The starting design is an antibody Fv directed at a Pseudomonadota protein of the phage protein (N4 Gp49/phage Sf6 gene 66) family.

Target sequence, possibly a single domain: MTNESEIEAEIQATGKTAPRLTPDAIDATIVSEMYHVFPGTTLTICALTLRNGYIVTGESAAASPENFDANIGRKIARDNARNKIWGLEGYLLRERLSQV

Starting design: VH: QVQLVQSGAEVKKPGASVKVSCKGSGYTFTNAYMHWVRQAPGQRLEWIGEIYPKIEEPKYNQKFKGRVTLTVDISASTAYMELSSLRSEDTAVYYCARLGFSFQNLFLDIWGQGTLVTVSS VL: DVVMTQSPLSLPVTPGEPASISCRSSQSLVYSDGITLLNWYLQKPGQSPQLLIYGVSNRASGVPDRFSGSGSGTDFTLKISRVEAEDVGVYYCMQLLKSPYTFGQGTKVEIK

Predicted structure:
């Protein structure tokens, strides 16, 4: 997680023992997930709805139809969507720390 | 400190059933697939199936379809594997393992300690 | 089913010497550019498997840099640059591309 290192560095720079982002905190933001596989392609899109109503999306596509598995496509698409949450929550954490 | 802690060893007769539990802690149980893998003595690891706890949707290795049932208790953060109509060749160590991700790669990153199931007459 | 074939099945090594394990799949494990769903596990004596390498060449957290993975498509290699006593156990390659997910036969590494 590129944002995890940046957030940790900012917390250390302030010299305070503040809350930090964890994988559990990221996962707790997700309230629903939806998927679509575009017919005739290997493209899967995942949409994750966050607790504040914001939606992040992620995508995956297999190199060939023979290597496409709908379950693998959903797993990868979801991970790509989930990775965007780290950036959003990292920005929010930094914003909260700057107002203290 | 993600952990998977499995129930204890079991001895069963042929034709019986066994239910192995796997309690997850240190992560959001509903957001990670749980896989089940077994290893008979001296044999390779063999994938049994997976379940996505959020929607309680299992997928099975067809070798075991009809005999295996994967379930979860979300409130207890616990996954279960039940294998019915046991045979002597089902003697194995049964593992649960969590699906992890890094940069779109998939892998089983945390494994339970294993549960020995012995099927003997 | 995707068949995973390891070689050798038994690998006695002298401490400090290199070791190399081959894994071959019956079909390509490439999902997309930059994603090949081939993983390596180490099962030490009396323990559950532990993730060693994921996506062909990425070391899992805490894995020493003497372990390296390489390969492409259907042919993969795990190397240990200098075997230590703690490296004994059975090494498995695993594909996570096509259900049912499958493992190689295992390579037993032991000190001679």

All complexes are modeled, and all binding outcomes are predicted from them rather than measured. Numbering is sequential along each chain; H: and L: mark the antibody's heavy and light chains, and target residues have no prefix.

The heavy chain surrounds Lys75, on a target helix, with H:Tyr33, H:Glu50, H:Leu99, H:Phe101 and H:Leu106, and also reaches Asp24, Asp27 and Glu33. The light chain lies along the stretch from Ser60 to Ile76. Each mutant is built on the baseline, the best design so far.

## Mutant 1

This mutant has tyrosine in place of H:Glu50, which salt-bridges Lys75; tryptophan in place of H:Lys59, near Arg74; and methionine in place of H:Leu106, which rests against Ile72 and Lys75. The prediction is sharply reduced binding. No reliable pose emerges, but losing the salt bridge may contribute.

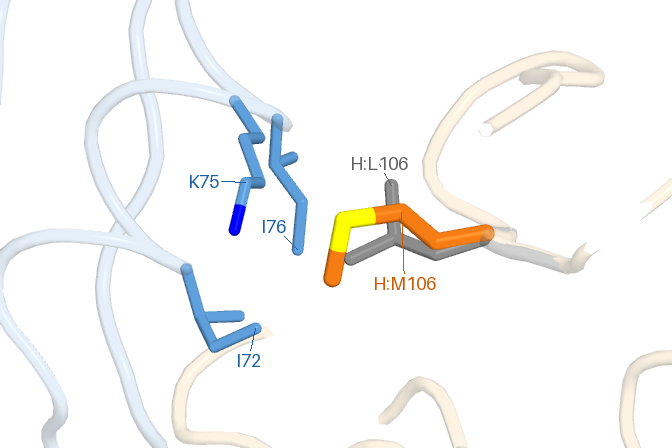
Methionine (orange) in place of H:Leu106 (gray), overlaid on the baseline pose with target residues Ile72, Lys75 and Ile76 (blue). The close-ups each come from a single predicted structure, whose polar contacts are dashed; some don't hold up in repeat predictions, and the text doesn't count them.

## Mutant 2

CDR-L3 receives valine in place of L:Leu96 and aspartate in place of L:Ser99, which graze Ile72 and Asp69, respectively. The pair makes predicted binding essentially no different and is not kept. The aspartate hydrogen-bonds to Asn71 and, through backbone, to Asp69, gains perhaps offset by repulsion from Asp69 and lost heavy-chain contacts.

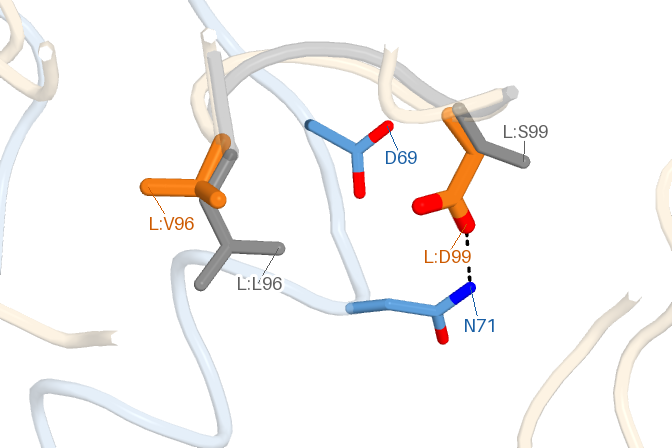
Aspartate in place of L:Ser99 and valine in place of L:Leu96, with Asp69 and Asn71.

## Mutant 3

Tyrosine in place of H:Glu50 recurs, with histidine in place of L:Tyr31 and threonine in place of the peripheral L:Leu97. In CDR-L1, L:Tyr31 hydrogen-bonds to Ser60 and nestles against Ala61, Ala62, Ile72 and Ile76. Incorporating these mutations is expected to reduce affinity greatly. The pose is uncertain; both the Lys75 salt bridge and the tyrosine's nonpolar packing are plausible losses.

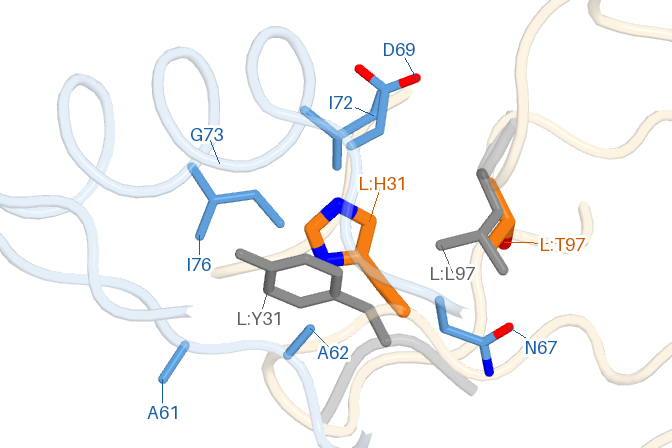
Histidine in place of L:Tyr31 and threonine in place of L:Leu97, overlaid on the baseline pose with Ala62, Asn67 and Ile72.

## Mutant 4

Leucine in place of L:Tyr31 accompanies tyrosine in place of H:Asn31, which hydrogen-bonds to Asp27 and Arg78, and proline in place of L:Lys98, which bonds to the backbone of Glu66 and Phe68. The computed affinity trails far behind that of the baseline. No dependable complex results, although proline's inability to donate hydrogen bonds suggests one cause.

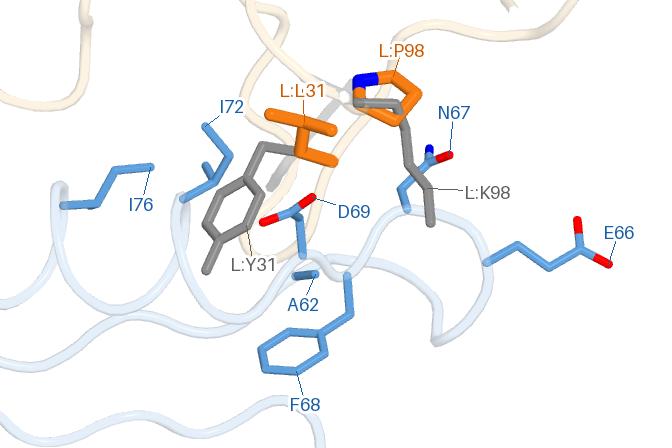
Leucine in place of L:Tyr31 and proline in place of L:Lys98, overlaid on the baseline pose with Glu66, Phe68 and Ile76.

## Mutant 5

Leucine stands in place of each of H:Tyr33, H:Phe101 and L:Ile35. Both aromatics lie against Lys75, and H:Phe101 also meets Asp79, while L:Ile35 has no lasting contact. The prediction is reduced binding. The geometry is unresolved, but removing both rings may loosen the enclosure of Lys75.

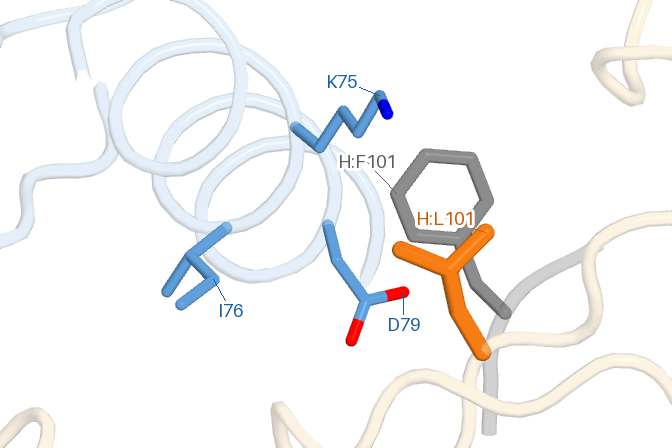
Leucine in place of H:Phe101, with Lys75, Ile76 and Asp79.

## Mutant 6

This mutant has serine in place of H:Gln104, a CDR-H3 residue that touches Ile76 and hydrogen-bonds to Asn80, and valine in place of the lightly engaged L:Leu97. These mutations leave predicted binding about the same and are set aside. Serine keeps the Asn80 bond and adds a backbone bond to Asp79, while valine meets Asn67. A short polar side chain apparently suffices beside Asn80.

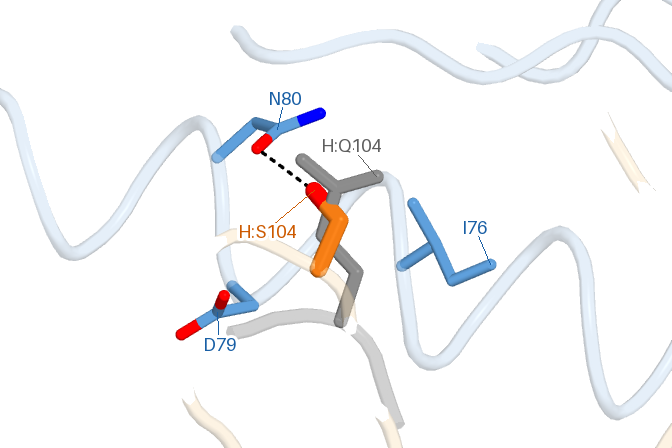
Serine in place of H:Gln104, with Ile76, Asp79 and Asn80.

## Mutant 7

Tryptophan in place of H:Phe101 and leucine in place of H:Gln104 alter the contacts with Lys75, Ile76, Asp79 and Asn80. Incorporating both is predicted to cut affinity severely. No pose is trustworthy, but tryptophan may crowd the helix, and leucine's side chain cannot hydrogen-bond to Asn80.

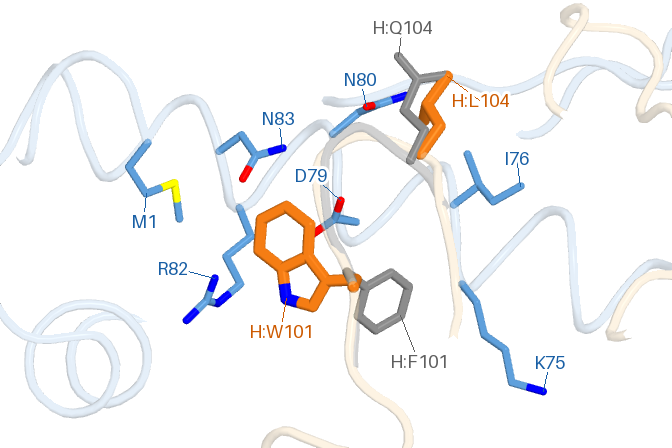
Tryptophan in place of H:Phe101 and leucine in place of H:Gln104, overlaid on the baseline pose with Lys75, Asp79 and Asn80.

## Mutant 8

Phenylalanine in place of H:Tyr33 and glycine in place of L:Ser99 join lysine in place of H:Tyr52, which hydrogen-bonds to Glu33 and Arg78 from CDR-H2. The modeled affinity falls far short of the baseline's. Placement is uncertain; lysine could repel Arg78, and either lost tyrosine hydroxyl may matter.

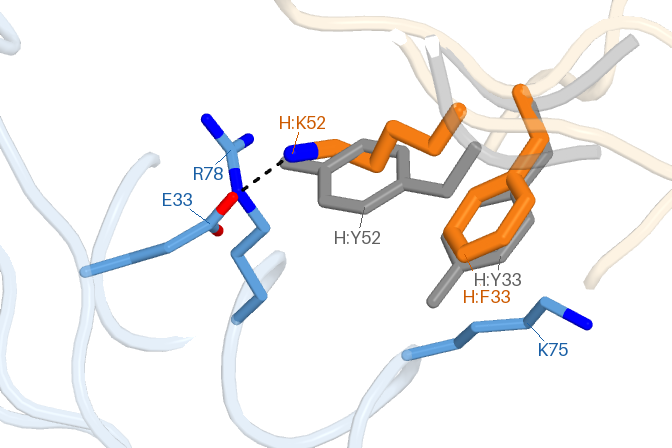
Lysine in place of H:Tyr52 and phenylalanine in place of H:Tyr33, with Glu33, Lys75 and Arg78.

## Mutant 9

Leucine in place of H:Phe101 and glycine in place of L:Ser99 return, with phenylalanine in place of H:Tyr27, which skims Asp24. The prediction is little change in binding, and the baseline stands. Leucine preserves the packing against Lys75 and Asp79, suggesting that no ring is needed here and that mutant 5 owes its decline more to losing H:Tyr33.

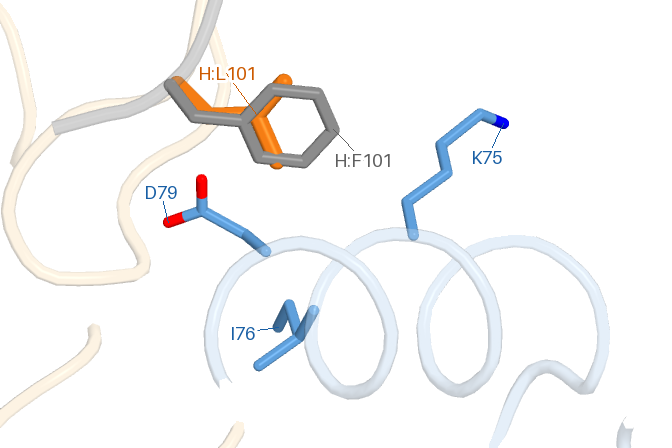
Leucine in place of H:Phe101, with Lys75, Ile76 and Asp79.

## Mutant 10

Glutamate in place of H:Thr28, which contacts Asp24 and Asp27 from CDR-H1, comes with tryptophan in place of H:Tyr33 and tyrosine in place of L:Leu97. The combination makes predicted binding much weaker. Without a credible pose, repulsion from the aspartates and crowding by the larger rings remain conjectures.

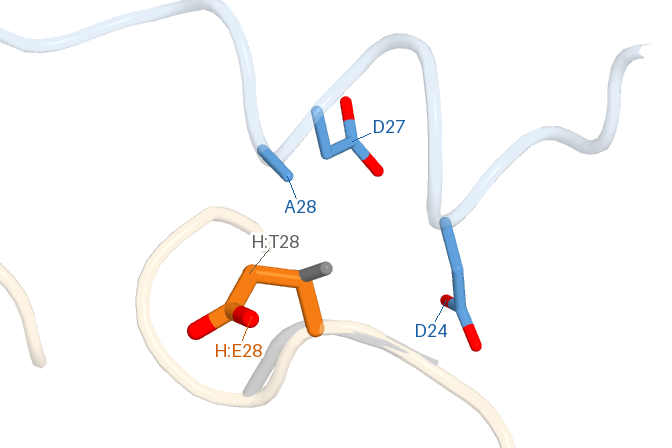
Glutamate in place of H:Thr28, overlaid on the baseline pose with Asp24, Asp27 and Ala28.

## Mutant 11

Serine appears in place of both H:Asn31, the partner of Asp27 and Arg78, and H:Gln104, the partner of Ile76 and Asn80, with threonine in place of the noncontacting L:Pro100. Incorporating these mutations is expected to boost affinity, and this mutant becomes the baseline. H:Ser31 still touches Asp27 but loses the hydrogen bonds, H:Ser104 bonds to Asn80, and L:Thr100 stays unengaged. These contacts do not explain the gain.

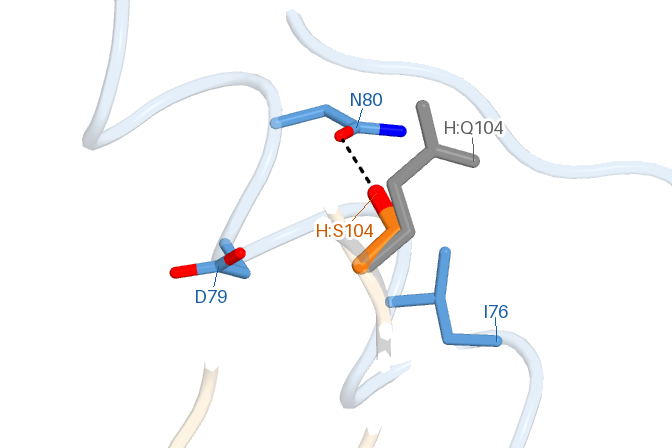
Serine in place of H:Gln104, with Ile76, Asp79 and Asn80.

## Mutant 12

Tyrosine in place of H:Thr28, which hydrogen-bonds to Asp24, is combined with histidine in place of H:Lys59 and glutamate in place of H:Ser102, which brush Asn71 and Asn3, respectively. The computed affinity roughly equals that of the baseline, which is retained. Tyrosine gives up a bond to Asp24 but reaches Ala28, and histidine settles against Asn71, possibly an even trade.

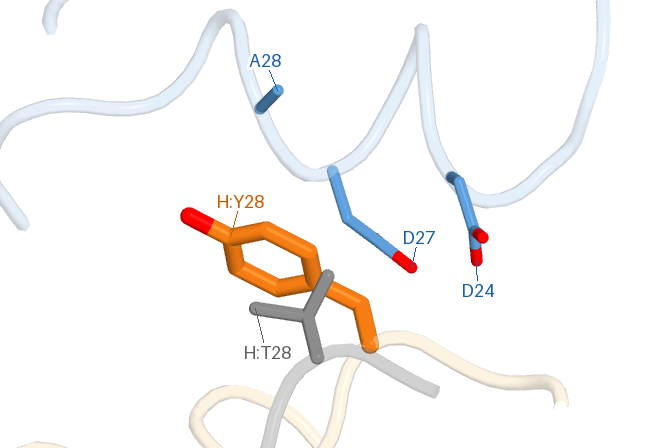
Tyrosine in place of H:Thr28, with Asp24, Asp27 and Ala28.

## Mutant 13

This mutant has alanine in place of both the marginal H:Ser102 and the extensively packed L:Tyr31, and leucine in place of H:Phe103, which touches Met1. The prediction is greatly diminished binding. No firm pose is found, but alanine is probably too small to cover Ala62, Ile72 and Ile76.

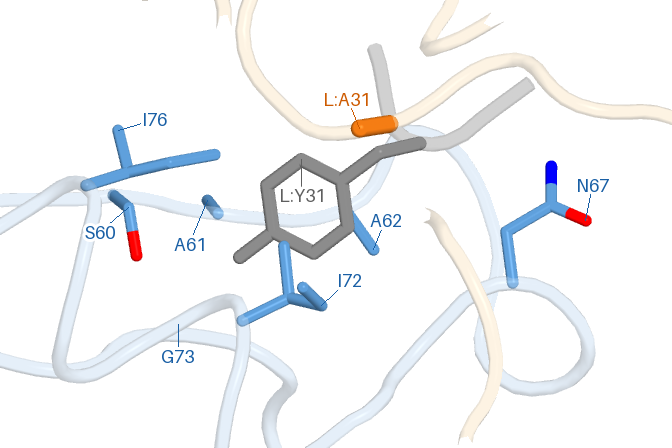
Alanine in place of L:Tyr31, with Ser60, Ala62, Ile72 and Ile76.

## Mutant 14

Leucine in place of L:Tyr31 is paired with glycine in place of L:Ser28, which only grazes Asn67. The pair makes modeled binding weaker. Leucine retains Ala62, Ile76 and the backbone bond to Ala63 but loses Ser60, Ala61 and Ile72, the likely source of the decline.

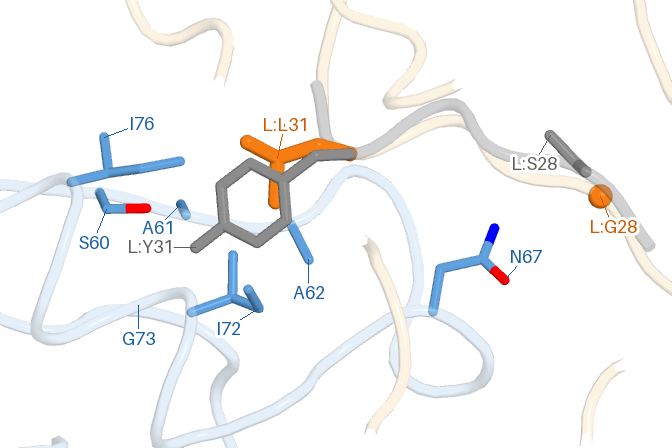
Leucine in place of L:Tyr31 and glycine in place of L:Ser28, with Ser60, Ala62, Asn67 and Ile76.

## Mutant 15

Aspartate in place of L:Ser99, beside Asp69, returns with leucine in place of H:Ile55 and lysine in place of L:Asp33, neither in steady contact with the target. Incorporating the set is predicted to raise affinity, and it is carried forward. L:Asp99 makes a backbone hydrogen bond with Asp69 despite their like charges, H:Leu55 brushes Arg74, and L:Lys33 remains unengaged. A new salt bridge between H:Glu57 and Arg74 may help, but no single mutation can be credited.

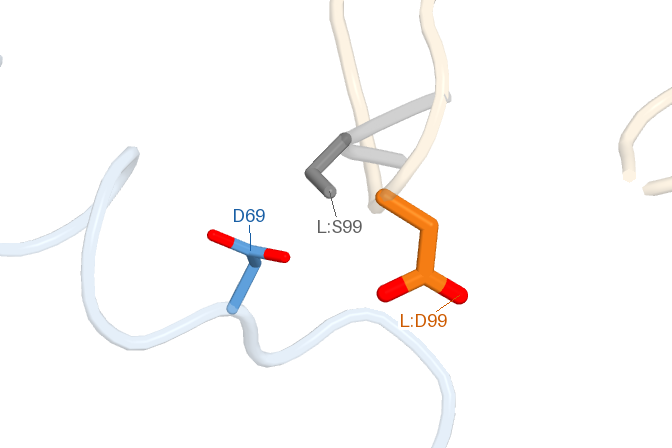
Aspartate in place of L:Ser99, with Asp69.

## Mutant 16

This mutant has glutamine in place of L:Ser28 and valine in place of L:Leu96, which scarcely reach Asn67 and Ile72, respectively. The predicted affinity exceeds that of the baseline, and both mutations are kept. The new residues remain marginal, but L:Asp99 exchanges its Asp69 bond for one to Asn71 and packs against Asn71 and Ile72, while the H:Glu57 salt bridge disappears. The benefit may be indirect and depend on context, since L:Val96 with L:Asp99 is neutral in mutant 2.

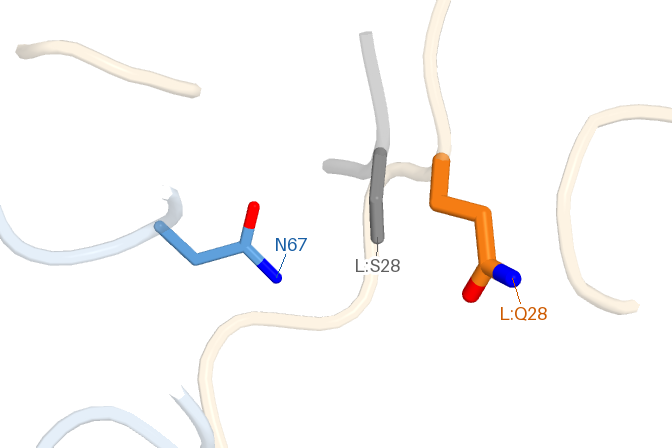
Glutamine in place of L:Ser28, with Asn67.

## Final design and target preferences

The best design is mutant 16, which also carries the mutations of mutants 11 and 15. Its interface is confidently modeled, and it is predicted to bind far better than the starting design.

Final design: VH: QVQLVQSGAEVKKPGASVKVSCKGSGYTFTSAYMHWVRQAPGQRLEWIGEIYPKLEEPKYNQKFKGRVTLTVDISASTAYMELSSLRSEDTAVYYCARLGFSFSNLFLDIWGQGTLVTVSS VL: DVVMTQSPLSLPVTPGEPASISCRSSQQLVYSKGITLLNWYLQKPGQSPQLLIYGVSNRASGVPDRFSGSGSGTDFTLKISRVEAEDVGVYYCMQVLKDTYTFGQGTKVEIK

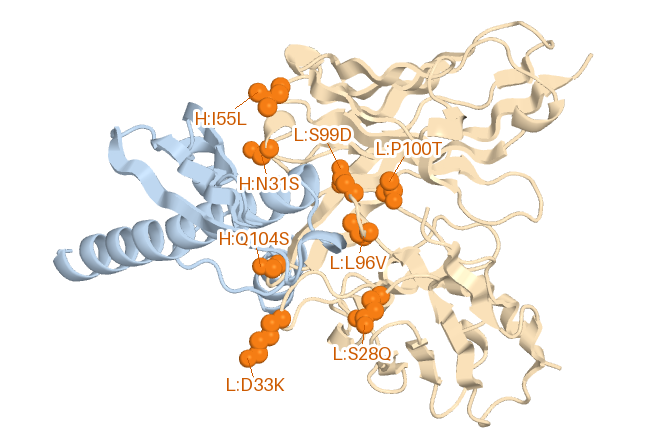
The final complex, with the target pale blue, the antibody pale orange and side chains that differ from the start as orange spheres.

The predictions favor enclosing Lys75 with acids at H:Glu50 and L:Asp99, both salt-bridged to it in the final complex, a hydrogen bond from L:Tyr101, and packing from H:Tyr33, H:Leu99 and H:Phe101, where leucine is also tolerated. The nonpolar patch around Ile72 and Ile76 suits the large ring of L:Tyr31, supported by H:Leu106. The polar margins favor hydrogen-bonding side chains: H:Thr28 at Asp24, H:Tyr52 at Glu33 and Arg78, H:Ser104 at Asn80, and L:Lys98 at the backbone of Glu66 and Phe68.

Every mutant replacing L:Tyr31, H:Tyr33 or H:Glu50 has weaker predicted binding, although none isolates the mutation. More tentatively, the predictions argue against an acid beside Asp24 and Asp27, added positive charge near Arg78, proline in place of L:Lys98, and a bulkier, more nonpolar CDR-H3 facing Asp79 and Asn80.